The target is a YdhG-like domain-containing protein from the Bacteroidota/Chlorobiota group.

Target sequence: MMSYFKCEIFSQKLYPKLISGSIKSMKKTTTKLSDKELVTAHIQNLESGLQKVIEAIRQSILSTDKEIGERIKWNNPSFYYTGEMKEFDPKEFKRELIIMNLFKNRIMLVFPSGAKVNDKSGLLEGEYKDGRRITVFKDIEDFKAKEKQLKKIIKDWLKLIEK

Starting minibinder: QDEDIEEAFFEFQQAVFNVMFAIDEVFDELIEEAGEEGREELEALQEEVQKEVTEEMEEEFEEFLEELEQ

The two are predicted to dock like this:
Amino acid sequence: MMSYFKCEIFSQKLYPKLISGSIKSMKKTTTKLSDKELVTAHIQNLESGLQKVIEAIRQSILSTDKEIGERIKWNNPSFYYTGEMKEFDPKEFKRELIIMNLFKNRIMLVFPSGAKVNDKSGLLEGEYKDGRRITVFKDIEDFKAKEKQLKKIIKDWLKLIEK
Amino acid sequence: QDEDIEEAFFEFQQAVFNVMFAIDEVFDELIEEAGEEGREELEALQEEVQKEVTEEMEEEFEEFLEELEQ
């Protein structure tokens, strides 16, 4: 499958700006927002129809286990394991459960370690070599139809964590 | 044709993921070298860089989609 946007955009247009230091530094705001508040604000900036779907998915993920935390990662809501875990190489996606990949009204959930989960439902898609898997929701009805499978995948993933 | 458009969206969303991961790796090294003193500024810069890169990639992808409509 051909990718039009891999490293070419980054290497030719944006990486030189990063290396040169030409991107203006941003001051930290005087108001410190929690991760919960940041995710809430991000969702509130989405199109109104999308807000309800993303909020429903957010609450479903968080309610699956008390040790699931949330934060903004890569300009989208993401969810990670907050509990005790064996020491690991910081370059590995050991804590990351789900990273949302939102573009327009397209709702993709990326599971960085999805290949490790034995998903019998078929919800997890892709055969990426780095082990990531994905699922896509068309709308809130599609999410509701798949919610039980999503929660099972999350619970199965949590069982794989080495403590 | 509709399948080609869907695949283009999928590829684009995965390209964004790959680029964000690469930026993380660069900044993780910078933050580790800077230690505690430089961490907050580098984290703020990383957030700004990832936002600007995403917006640029989205603008270019939208131009690509408009060209397909011609």
């Amino acid at each position: 499958m051909m990718s039009y946007f891999k490293c070419e955009i980054f290497s030719q247009k944006l990486y030189p700006k990063l290396i040169s230091g030409s991107i203006k530094s941003m001051k930290k705001t005087t108001t410190k927002l929690s991760d919960k508040e940041l995710v809430t604000a991000h969702i509130q900036n989405l199109e109104s129809g999308l807000q309800k779907v993303i909020e429903a998915i957010r609450q479903s993920i968080l309610s699956t286990d008390k040790e699931i935390g949330e934060r903004i990662k890569w300009n989208n809501p993401s969810f990670y394991y907050t509990g005790e875990m064996k020491e690991f190489d910081p370059k590995e996606f050991k804590r990351e459960l789900i990273i949302m990949n939102l573009f327009k009204n397209r709702i993709m959930l990326v599971f960085p370690s999805g290949a490790k989960v034995n998903d019998k439902s078929g919800l997890l898609e892709g055969e990426y070599k780095d082990g990531r898997r994905i699922t896509v929701f068309k709308d809130i009805e599609d999410f509701k139809a798949k919610e039980k499978q999503l929660k099972k995948i999350i619970k199965d993933w949590l069982k794989l964590i080495e403590k | 044709q509709d399948e080609d458009i869907e695949e283009a969206f999928f590829e684009f969303q995965q390209a964004v993921f790959n680029v964000m991961f690469a930026i993380d790796e660069v900044f993780d090294e910078l933050i580790e070298e800077a230690g505690e003193e430089g961490r907050e500024e580098l984290e703020a810069l990383q957030e700004e860089v990832q936002k600007e890169v995403t917006e640029e990639m989205e603008e270019e992808f939208e131009e690509f989609l408009e060209e397909l409509e011609q």

All structures here are computed, and every judgment about binding rests on a prediction for the interface rather than a measurement.

The first variant combines E11I and F64Y and ranks level with the starting design, which remains the parent. Neither binder position, one on each helix, keeps a steady contact with the target before or after, so the new side chains probably have little to act on.

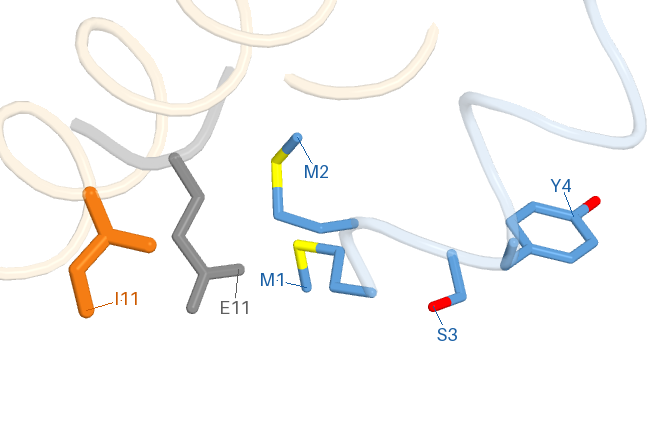
E11I near target M1, M2, S3 and Y4, with the old side chain gray, the new one orange and target residues blue. Only one of the repeated predictions is pictured each time, with dashes for its possible hydrogen bonds; the text goes by what most predictions agree on, which may be fewer bonds.

F17Y, on the first helix, gives a better predicted binder. The tyrosine lies against target W74, V110 and R132, just as the phenylalanine did, and binder N18 picks up a contact with target M2. A hydroxyl could suit a partly polar site beside an arginine, but no new hydrogen bond appears, so the contacts leave the gain largely unexplained. This variant becomes the parent.

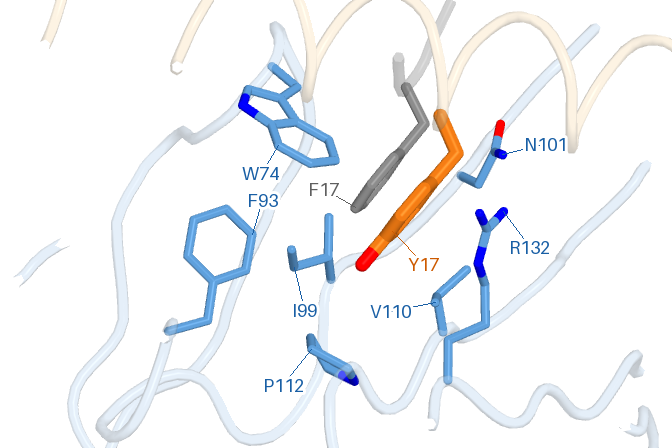
F17Y among target W74, N101, V110, R132 and their neighbours.

With M20G and A44E together, the design ranks lower. Binder M20 rests against target W74, whereas glycine only grazes it; position 44 has no lasting contact either way. Uncovering the tryptophan and putting a flexible glycine into a helix are plausible costs, although this pair cannot assign the blame. Both swaps are dropped.

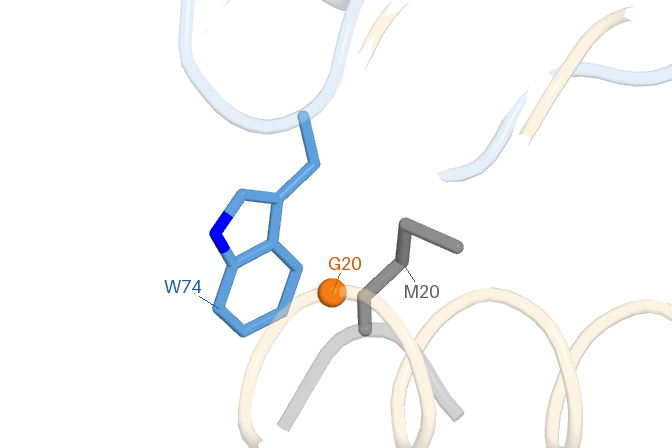
M20G beside target W74.

F9M is predicted to be harmless, though no improvement, and the parent keeps F9. Methionine reaches the same target residues as the ring, F103 and R106, suggesting that a long, flexible hydrophobic side chain can stand in for an aromatic one here.

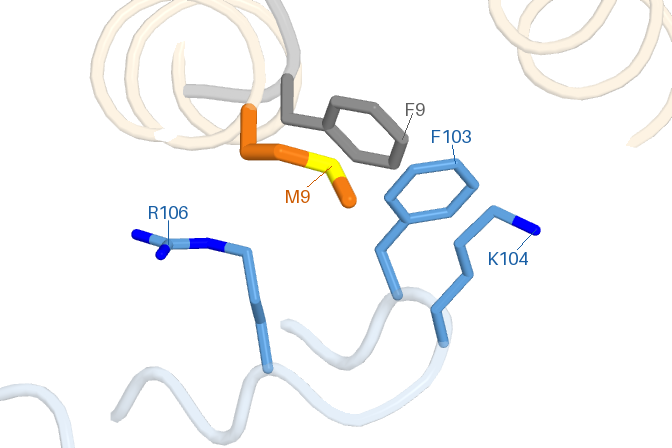
F9M with target F103, K104 and R106.

Q13V leaves the ranking about where it was. Binder Q13 hydrogen-bonds to target N101 and R106 and also touches F103 and M108; valine keeps only nonpolar contact with N101 and M108. The glutamine's bonds may be worth little beyond the cost of shedding water, or new contacts elsewhere, such as binder F9 with target K104, may compensate. The parent is unchanged.

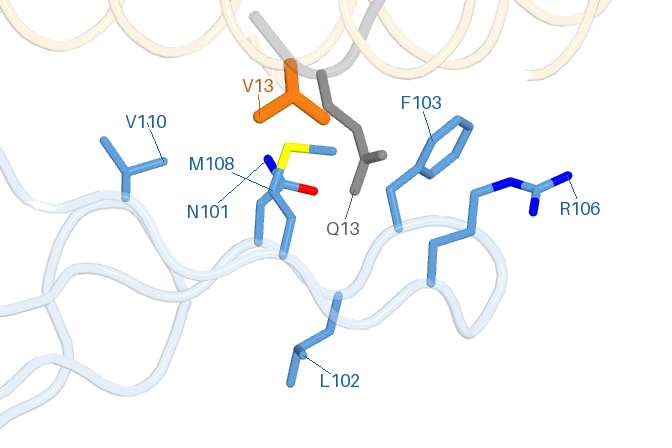
Q13V with target N101, F103, R106, M108 and nearby residues.

The variant carrying V16F and M20G is expected to be a much weaker binder. Binder V16 has no steady target contact, and the larger phenylalanine merely brushes target W74, N76 and N101. Glycine again gives up the methionine's hold on W74, and binder Q13 loses target F103. The added ring seems a poor replacement for the missing methionine, and neither swap is kept.

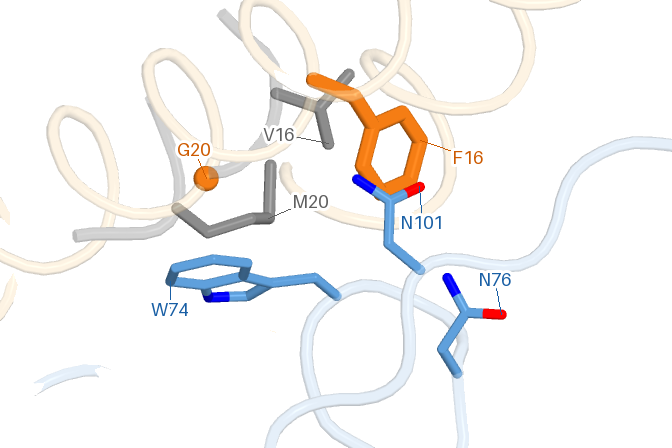
V16F and M20G around target W74, N76 and N101.

Pairing N18H with A44E makes a poorer predicted binder, and the parent stays. Histidine preserves the hydrogen bond from binder position 18 to target R132 but loses the contact with M2, while the new glutamate only skims target M26 and K32. These modest changes do not reveal which swap is responsible.

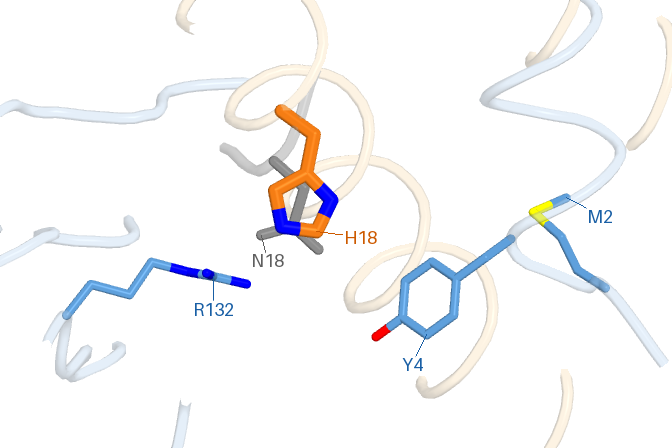
N18H near target M2, Y4 and R132.

E40R, on the second helix, ranks alongside the parent and is not adopted. Reversing the charge removes a salt bridge to target K32, and the arginine finds no steady partner. That ion pair probably contributes little, as is common where water competes for the charges.

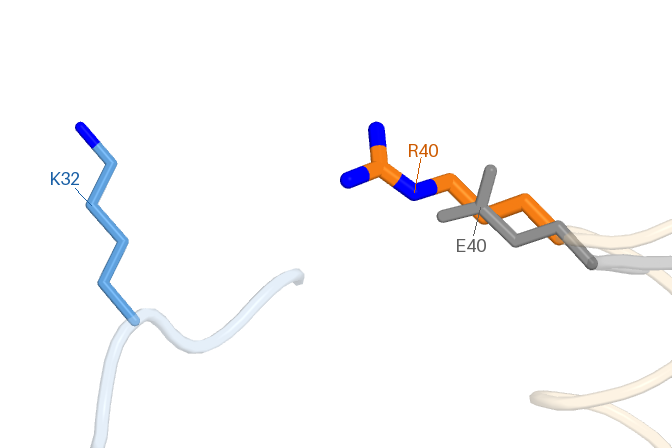
E40R beside target K32.

Swapping in D24S and E48R together is predicted to be neutral. Binder D24 forms a salt bridge with target K73 and both leans against and hydrogen-bonds to W74; serine retains just the hydrogen bond. The arginine at 48 adds a hydrogen bond to target S25, where the glutamate had no steady contact. Loss and gain may cancel, or both may be small. The parent stands.

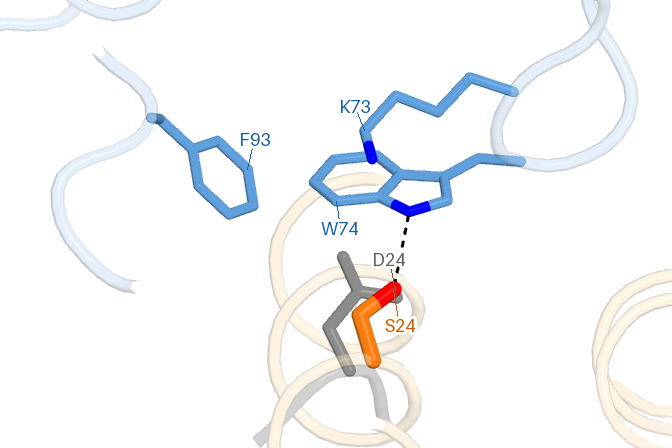
D24S with target K73, W74 and F93.

Q14K with M57F ranks far lower. Binder Q14 touches target Y128 and hydrogen-bonds to R132; lysine gives up both interactions and lies against the arginine, bringing like charges together. The phenylalanine at 57 keeps the methionine's contact with target I9 and adds L14. The binder also shifts, and its Q13 loses the backbone hydrogen bonds with target N101. Repulsion or added bulk could each be responsible, and both swaps are discarded.

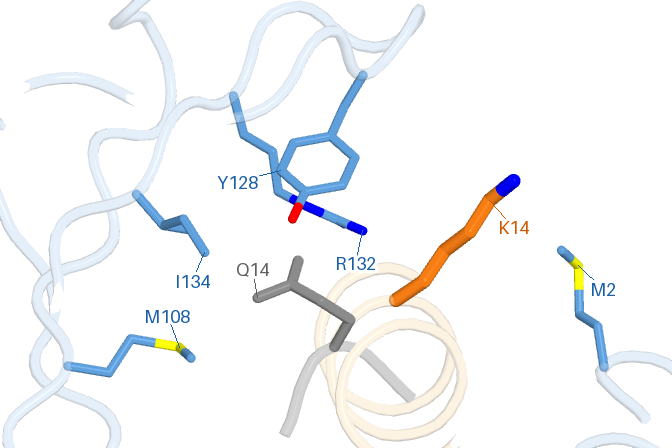
Q14K with target Y128, R132 and surrounding residues.

On its own, Q50F is predicted to be very harmful. From the second helix, the glutamine only just reaches target W74, while the phenylalanine presses against it. Meanwhile, contacts disappear between binder F21 and target F93, binder E62 and target K104, and binder N18 and target M2. A bulky ring here may crowd the tryptophan and unsettle the wider fit, so Q50 stays.

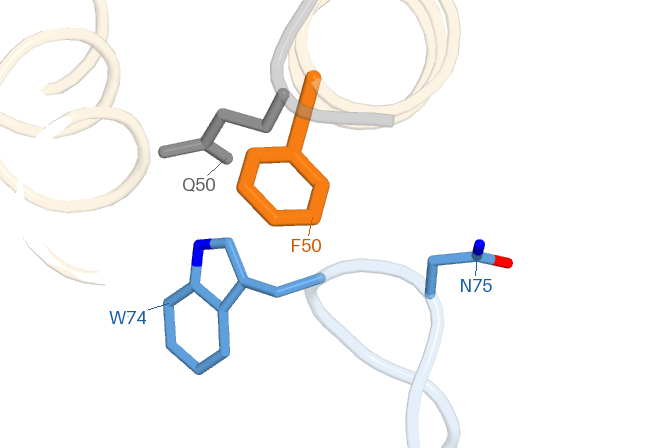
Q50F next to target W74 and N75.

The combination of Q13D and Q14N is expected to be a stronger binder. Both swaps shorten side chains on the first helix. Aspartate keeps a hydrogen bond to target N101 and replaces the one to R106 with a salt bridge, giving up the glutamine's broader packing. Asparagine still hydrogen-bonds to target R132 but leaves Y128. As the binder resettles, its F10 moves from target M108 and I134 to Y128, and its E6 releases target R106. A short acid beside that arginine is an attractive explanation, but neither swap is tested alone. Both join Y17 in the new parent.

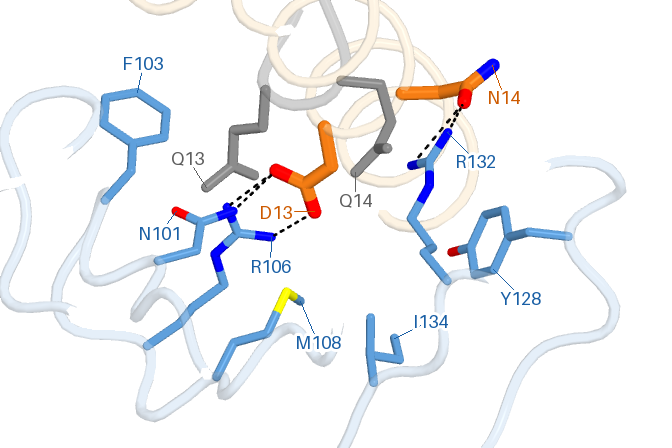
Q13D and Q14N among target N101, R106, Y128, R132 and their neighbours.

Made alone in this parent, M20G yields a far poorer predicted binder. The glycine backbone hydrogen-bonds to target W74, but the methionine's packing is gone. The binder shifts, and its E41 and E48 lose target I23 and M26. Here the cost belongs to this one swap, which supports the idea that W74 needs a side chain covering it from position 20; reduced helix stability may also contribute. M20 is retained.

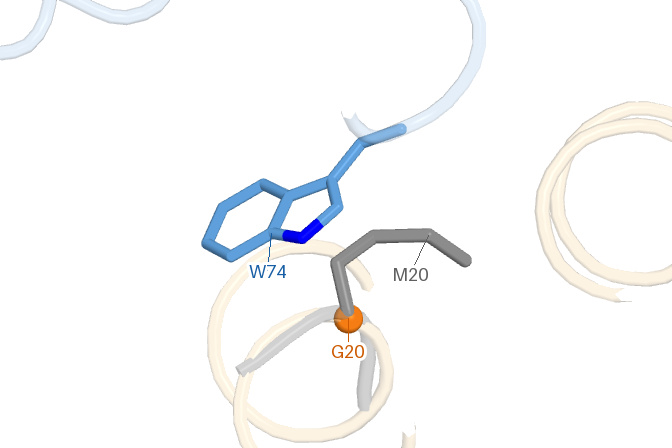
M20G beside target W74, with the old binder laid onto the new pose.

N18H together with M20G also ranks far below the parent, which is kept. Binder N18 now only grazes target D130 and R132, and histidine makes closer contact with D130, including a hydrogen bond. Glycine hardly reaches target W74, however, and in the shifted pose binder D24 no longer rests against that ring. Since M20G alone produces a large drop, the histidine need not be at fault, but it offers no rescue.

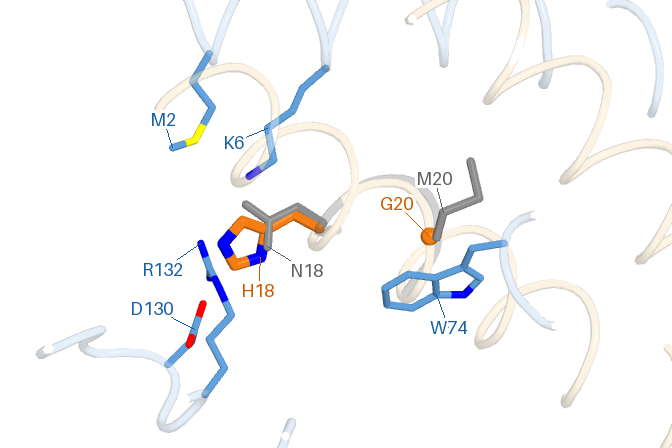
N18H and M20G with target W74, D130 and R132, the old binder laid onto the new pose.

E58Q makes no appreciable difference to the ranking and is not carried forward. Glutamate and glutamine both lie against target F103 from the second helix, so this contact probably uses their shared carbon stem rather than the charge.

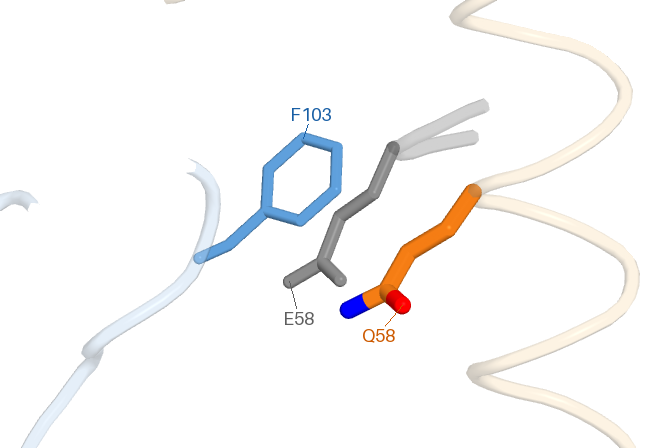
E58Q against target F103.

For Q50E, the prediction is essentially unchanged. Glutamate turns a glancing contact with target W74 into a closer one and hydrogen-bonds to its backbone, while the binder shifts and its T54 meets target N75. Unlike phenylalanine in the earlier parent, a slim polar side chain is accommodated, though the extra contacts bring no gain. The parent keeps Q50.

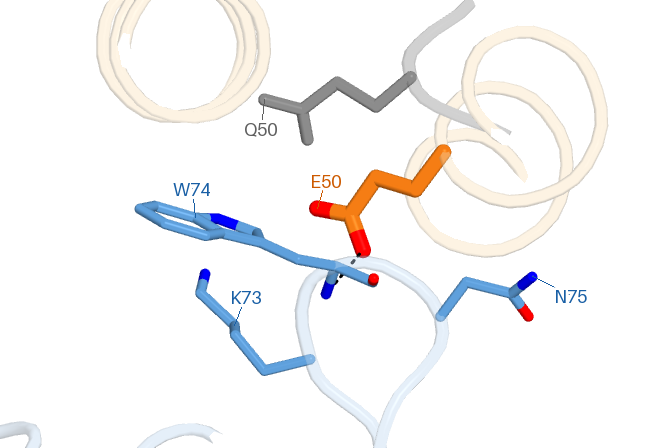
Q50E with target K73, W74 and N75.

E41Q and E58K together are predicted to be harmless, without displacing the parent. Glutamine at binder position 41 loses the contact with target I23, and lysine at 58 still lies against target F103. With acidic, neutral and basic side chains all making that contact, position 58 appears indifferent to charge.

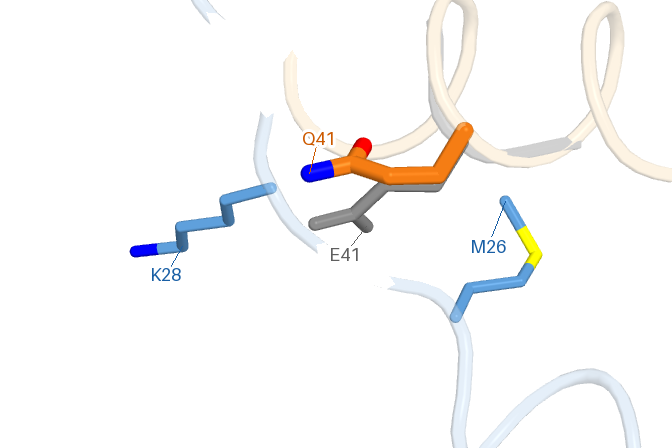
E41Q near target M26 and K28, with the old binder laid onto the new pose.

A variant with F9V and G38W is expected to be a weaker binder, and neither swap is kept. Binder F9 spans target F103, K104 and R106, but the short valine scarcely reaches R106. Position 38 has no steady contact as glycine or tryptophan. The binder shifts, losing target I23 and M26. Given the earlier tolerance for methionine, lost reach at position 9 is a likely cause, although an indirect effect of the tryptophan remains possible.

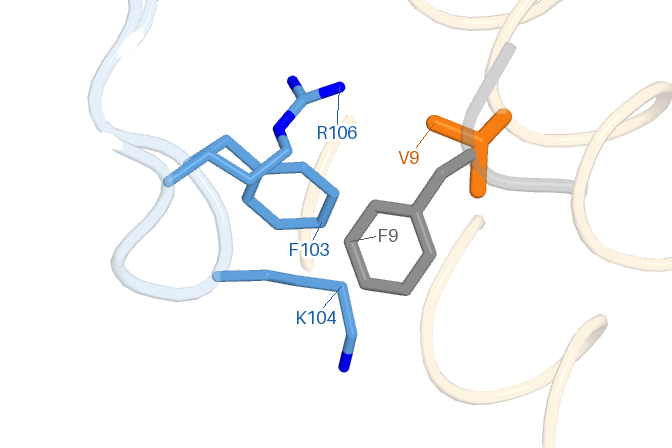
F9V with target F103, K104 and R106.

The best design overall carries Q13D, Q14N and F17Y. It ranks far higher than the start, and its interface is predicted with confidence.

Final sequence: QDEDIEEAFFEFDNAVYNVMFAIDEVFDELIEEAGEEGREELEALQEEVQKEVTEEMEEEFEEFLEELEQ

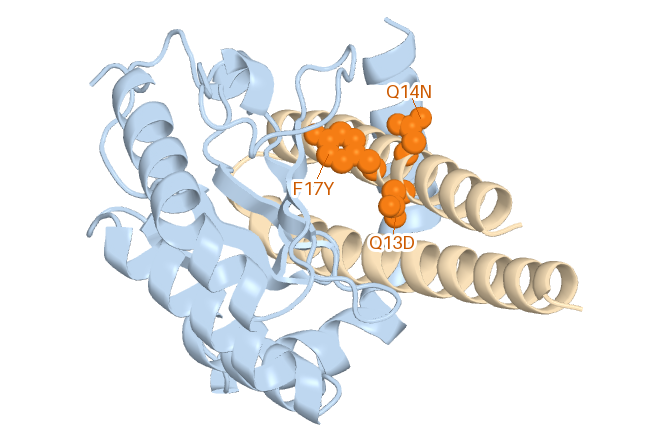
The final complex, with the target pale blue, the binder pale orange and the side chains that differ from the start as orange spheres.

Against this target, the predictions favor a first helix that covers W74 with binder Y17, M20, F21 and D24. Tyrosine is preferred to phenylalanine at 17, and methionine is strongly preferred to glycine at 20. Target F103 is the other hydrophobic focus, surrounded by binder F9, F12 and F61 and by residues 58 and 62. Position 9 seems to need a large hydrophobic side chain, whereas 58 accepts a long one of any charge.

Between these patches, the favored pairing is short and polar: binder D13 meeting target N101 and R106, and binder N14 meeting target R132. The salt bridges from binder positions 24 and 40 appear less important. The clearest things to avoid are glycine at 20 and a bulky ring at 50, where glutamine or glutamate fits. Lysine at 14, phenylalanine at 57 and valine at 9 also warrant caution, although each ranks lower only in the company of another swap.